The target is a PIN domain from Moraxella, possibly one domain of a larger protein. Its binding site is mostly helical, with aromatic and greasy side chains set among charged ones.

Target sequence: MTTYVIDTNVLLRYLLRDDERQYQLAKPYFISKQHNLYLPIHVLCEAVWFIKHRLKVPRCAIAALLTDLVASDNVITEKNSFDQGIAFLQNGGDFADGVIADFVCHLEDAVLLTFDKNASKIADKFNITNELL

The starting design is an 87-residue minibinder: GRSSEERARELERSRRRLSIAFLEFLKAIEDAEDEDEFDELLEEMEERLEEFAGDFEELRRLAESMANAFVDRREDYIEIFEERRRS

Backbone model:
């Protein structure tokens, strides 16, 4: 069974539908279950960055979009990091901050250093060691 | 030299650090205003990605892919910076 590794451009064409021809080329890979689809977590973070800036939608819409995107069993991503990213979105934070927090959590002697009071508050809620400057 | 399990753990630590460097760059460009700032941040990120990839071929390819992604989308990032300046 083939696994397709999706890059940011392909993902954005599918999610934004800003180029109809490229959207139609990408769409079959996202709706078919005859293969696995790997969405690297850094690709998801970059895509969210563009979605936030292009569509200017609320956090709940971004969380729903991402959740629907990975709903099928044949769609693979870094699950712990993804879940932490969603948790940050659901608590008024950013997806990328949640992913970073998960990575910090799994490094030896690591502390999330941030100027962002909201990110620090959310990190505290999830017991992620952090230092607010 | 190292055991297979020790090398696997090192690979995963390096992958996480490499991913953090990528994401820190992505966050840093939120404040970038022009091409010069973007290019300066990109150069800094590329140096950190190379450092964290170390001698793992898989991570060197990942780091190259990450850097190339920003080069490929450079104009898209610059367009967003220009839109913010005009608003």

The binder's first helix runs past target F103, H42 and W49, while its third meets target E46, F50 and R54. All structures and outcomes here are computed, so every statement about binding is a prediction from a model. Each mutant is compared with the parent sequence, the best design so far.

## Histidine at 22

Binder F22 rests against target H42. What does F22H do? The swap is predicted to weaken binding. The histidine still meets H42, so the cost may lie in its smaller, more polar ring.

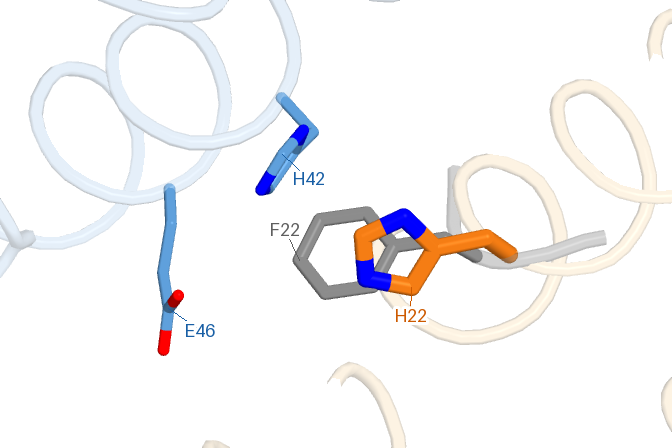
F22H beside target H42 and E46, with the old side chain gray, the new one orange and target residues blue. The close-ups each come from a single predicted structure, whose polar contacts are dashed; only those that persist from model to model count as bonds in the text.

## Leucine at 22

Can F22L, nonpolar but ringless, stand in against target H42? It is predicted to be deleterious. Leucine reaches H42, but binder L26 loses target W49, and binder E30 loses its hydrogen bond to target H53. Both results suggest that a broad, nonpolar ring suits this spot.

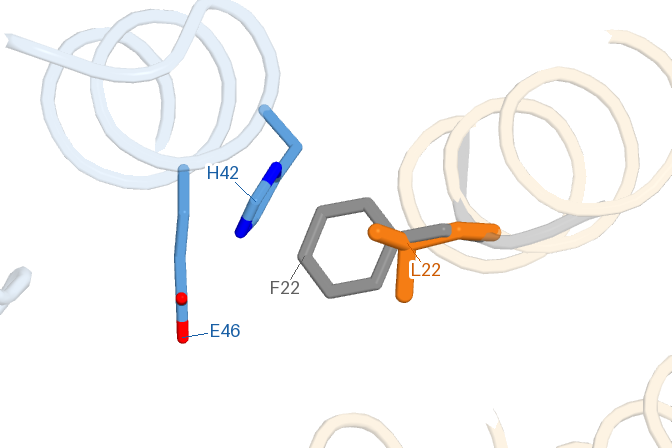
F22L with target H42 and E46.

## Positions 19 and 84

Binder S19 lies against target F103, and binder R84 only grazes target H53. What follows from S19E with R84S? The pair is predicted to be neutral. The glutamate keeps F103 while approaching the like charge of target E78, and the serine has no lasting contact. Both positions may be tolerant, or the effects may cancel.

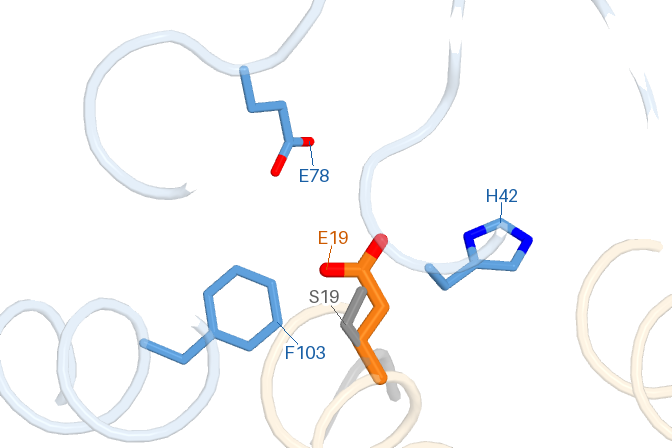
S19E with target H42, E78 and F103.

## Positions 20 and 27

Binder I20 sits on target F103, and binder K27 forms a salt bridge with target D97. How do I20A and K27M fare together? Predicted binding weakens sharply. Alanine still touches F103, while methionine trades the bridge for contact with target I100. Lost nonpolar bulk, the lost charge pair or both could be responsible.

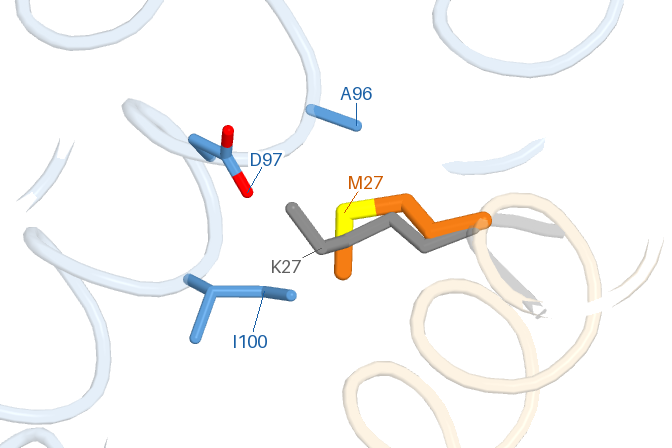
K27M with target A96, D97 and I100.

## Histidine at 73

Binder R73 touches target T8, N9, E46 and F50, with a hydrogen bond to N9 and a salt bridge to E46. Can R73H do that work? The model predicts weaker binding. Histidine keeps T8, N9 and F50 but loses both polar links, probably because it is shorter and mostly uncharged.

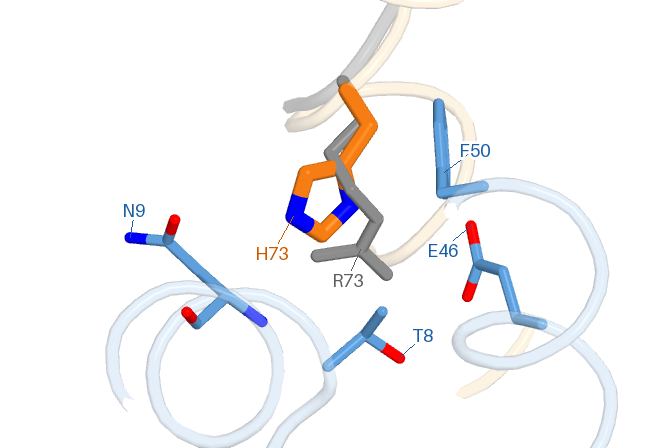
R73H with target T8, N9, E46 and F50.

## Tyrosine at 69

Binder A69 just brushes target E46. What happens with the larger ring of A69Y? The swap is predicted to be strongly deleterious. The model cannot place this mutant reliably, so its contacts are unknown, though crowding is a plausible cause.

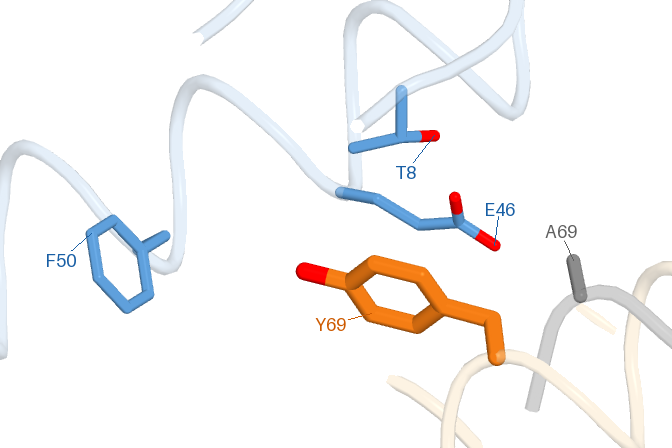
A69Y with target T8, E46 and F50.

## Valine at 26

Binder L26 nestles against target C45, E46 and W49. Does L26V serve as well? Binding is predicted to be much weaker, and no trustworthy arrangement emerges. Valine may be too short to fill the space, and it is less suited to a helix.

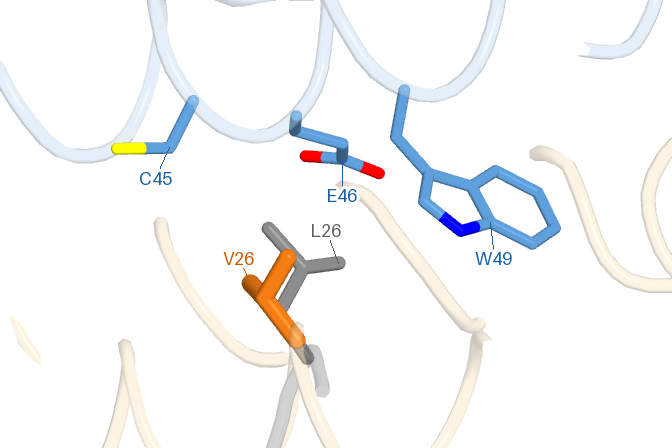
L26V with target C45, E46 and W49.

## Leucine at 80

Binder I80 contacts target W49, F50, H53 and R54. What does its isomer do in I80L? The predicted loss of binding is large. Leucine keeps all four partners, and binder E30 even gains packing against H53, so the contacts do not explain the result.

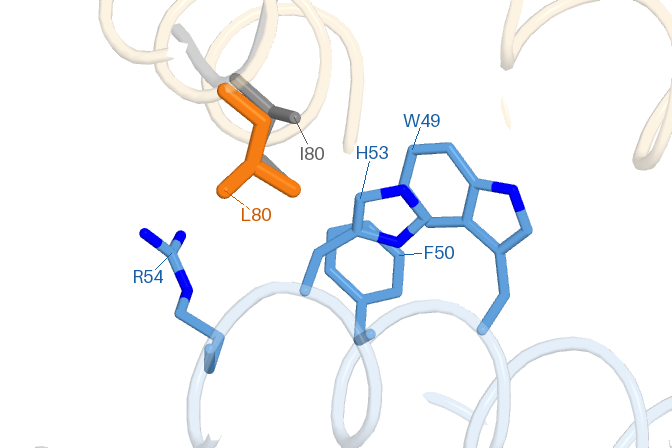
I80L with target W49, F50, H53 and R54.

## Positions 77 and 83

Binder Y77 lies against target E46, W49 and F50 and hydrogen-bonds to E46, while binder E83 skims target R54. What comes of Y77H with E83D? Together they are predicted to weaken binding greatly, leaving the complex's geometry uncertain. Shortening the well-connected tyrosine is the likelier cause, but the swaps are not separated.

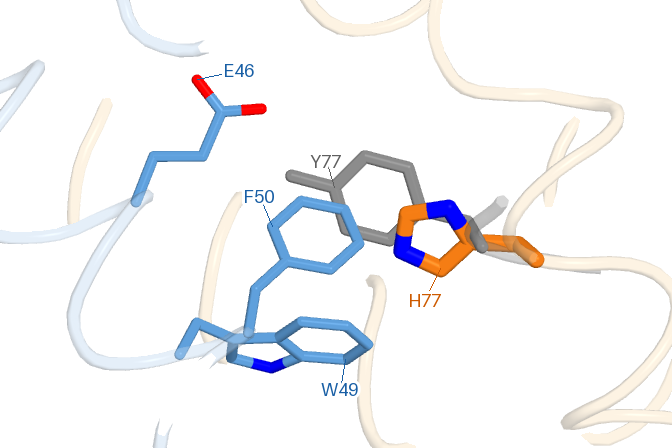
Y77H, from the mutant laid onto the parent's pose, with target E46, W49 and F50.

## Isoleucine at 41

Binder L41, in the second helix, has no consistent contact with the target. Does L41I matter? It is predicted to be beneficial and joins the parent sequence. The isoleucine also stays off the target, but binder R13 now meets target L107. A shift in the binder's own packing could be responsible, though the contacts cannot establish that.

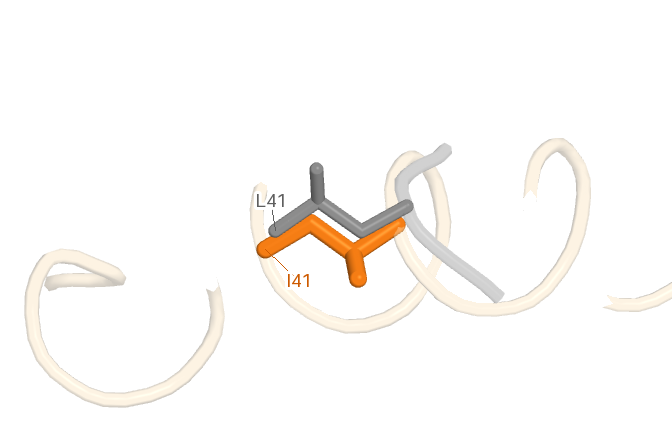
L41I, with no target residue near enough to draw.

## Positions 62 and 77

Binder L62 grazes target H42, and binder Y77 spans target E46, W49 and F50. What about L62A with Y77V? The pair is predicted to be highly deleterious. Alanine still grazes H42, but valine keeps only F50. Contacts shift elsewhere too: binder L23 gains target A96, for instance, while binder E30 loses its salt bridge to target K52. The missing tyrosine is a likely cause, although L62A may contribute.

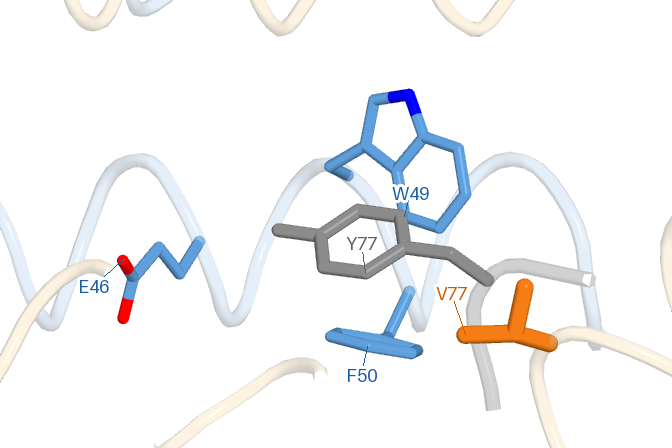
Y77V with target E46, W49 and F50.

## Valine at 80

How does I80V affect the binder residue that meets target W49, F50, H53 and R54? It is predicted to be neutral, and the parent sequence stands. Valine retains only W49 and H53, yet does better than leucine did. Valine and isoleucine both branch next to the backbone, so shape may matter more here than reach.

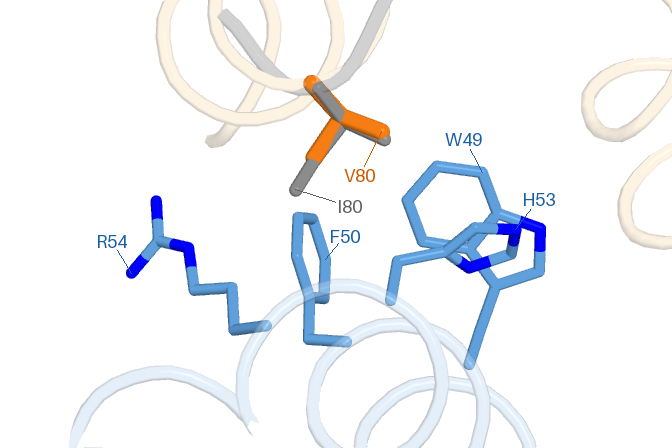
I80V with target W49, F50, H53 and R54.

## Tyrosine at 16

Binder R16 lies along target F103, H106 and L107 and, in the current parent, hydrogen-bonds to the backbone of H106. What does R16Y bring? It is predicted to strengthen binding and is carried forward. Tyrosine keeps all three partners without that hydrogen bond. A ring probably suits this aromatic, greasy patch better than a flexible, charged chain.

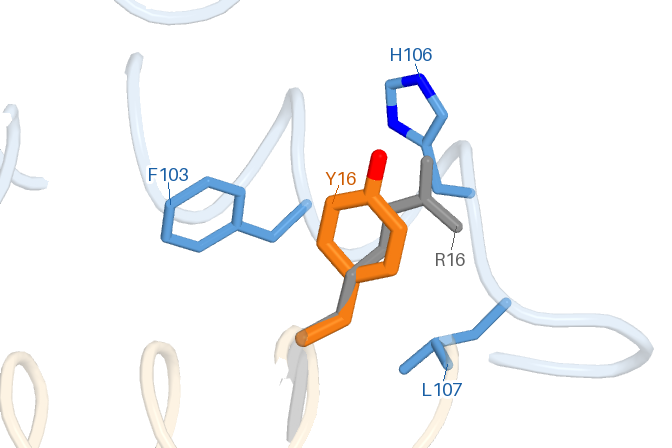
R16Y with target F103, H106 and L107.

## Leucine at 77

Can Y77L alone replace the binder tyrosine's grip on target E46, W49 and F50? Predicted binding falls steeply. Leucine holds W49 and F50 but loses E46, hydrogen bond included. Binder R13 and R17 also leave target L107, and binder R73 nears the like charge of target R13. Every mutant lacking Y77 fares badly, suggesting that its large ring and hydroxyl together anchor the third helix.

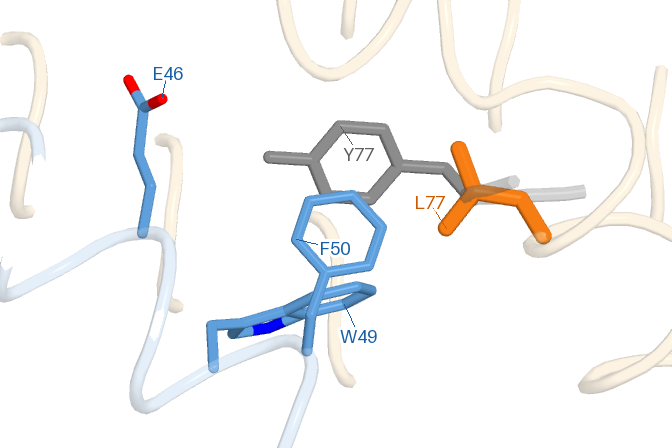
Y77L with target E46, W49 and F50.

## Proline at 75

Binder E75 makes no sustained contact with the target. What is the effect of E75P? The swap is predicted to be deleterious. Proline makes no such contact either, but it lacks a backbone NH and probably distorts the helix carrying binder R73 and Y77.

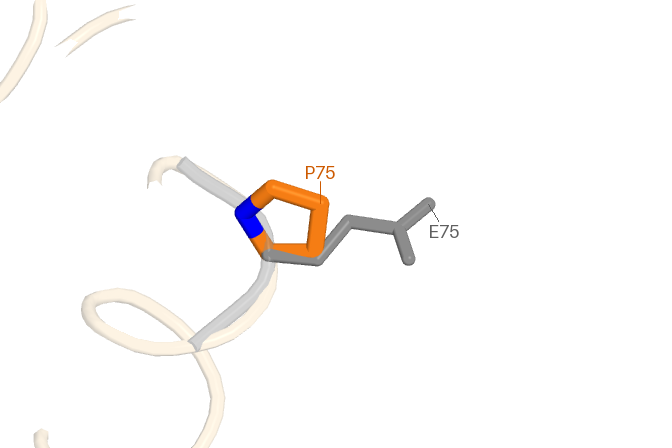
E75P, with no target residue near enough to draw.

## Positions 17 and 66

Binder R17 touches target L107, and binder M66 touches target H42. How do R17L and M66L fare? The pair is predicted to strengthen binding, and both enter the parent sequence. Each leucine keeps its predecessor's partner, while binder E24 gains target I100 and binder K27 adds packing against target D97. Leucine may fit these surfaces better than longer, floppier chains, but neither swap can be credited alone.

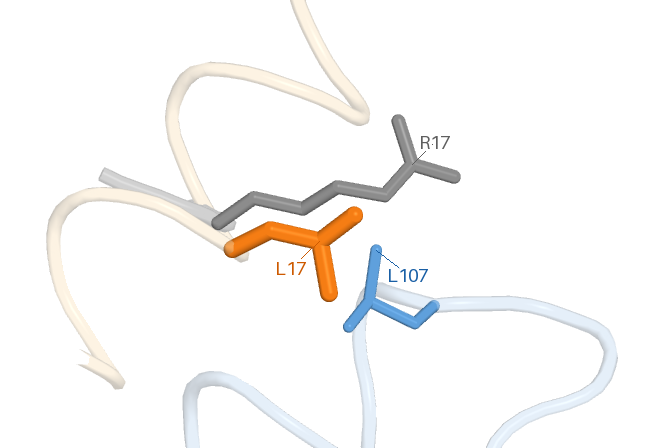
R17L with target L107.

## What the target wants

The best design carries R16Y, R17L, L41I and M66L. It is predicted to bind far better than the start, with a confidently modelled interface.

Final sequence: GRSSEERARELERSRYLLSIAFLEFLKAIEDAEDEDEFDEILEEMEERLEEFAGDFEELRRLAESLANAFVDRREDYIEIFEERRRS

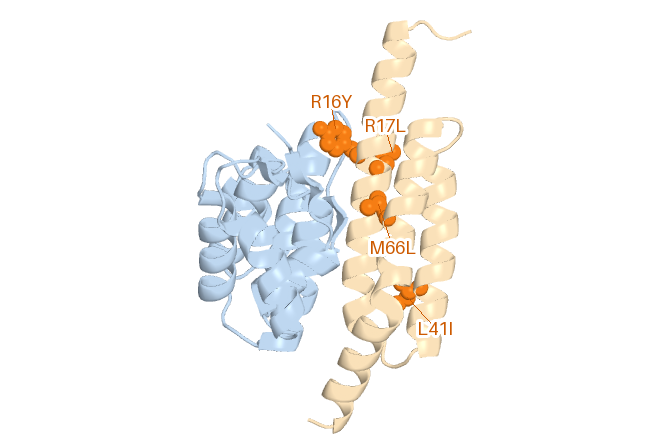
The final complex, target pale blue and binder pale orange, with side chains that differ from the start as orange spheres.

On the binder's first helix, the predictions favor nonpolar cover for target F103 and L107: tyrosine at 16, alongside L17, I20 and the untested L23. They also favor phenylalanine at 22 against target H42 and leucine at 26 against target C45 and W49. Binder K27 and E30 pair with target D97 and K52, though neither is tested alone.

On the binder's third helix, they favor arginine at 73 and tyrosine at 77, both making polar links to target E46, and isoleucine or valine at 80 beside target W49 and H53. Away from the interface, isoleucine is preferred to leucine at binder position 41.

The predictions argue against shrinking binder residues 22, 26, 73 or 77, removing I20 and K27 together, and placing a bulky ring at 69, leucine at 80 or proline at 75.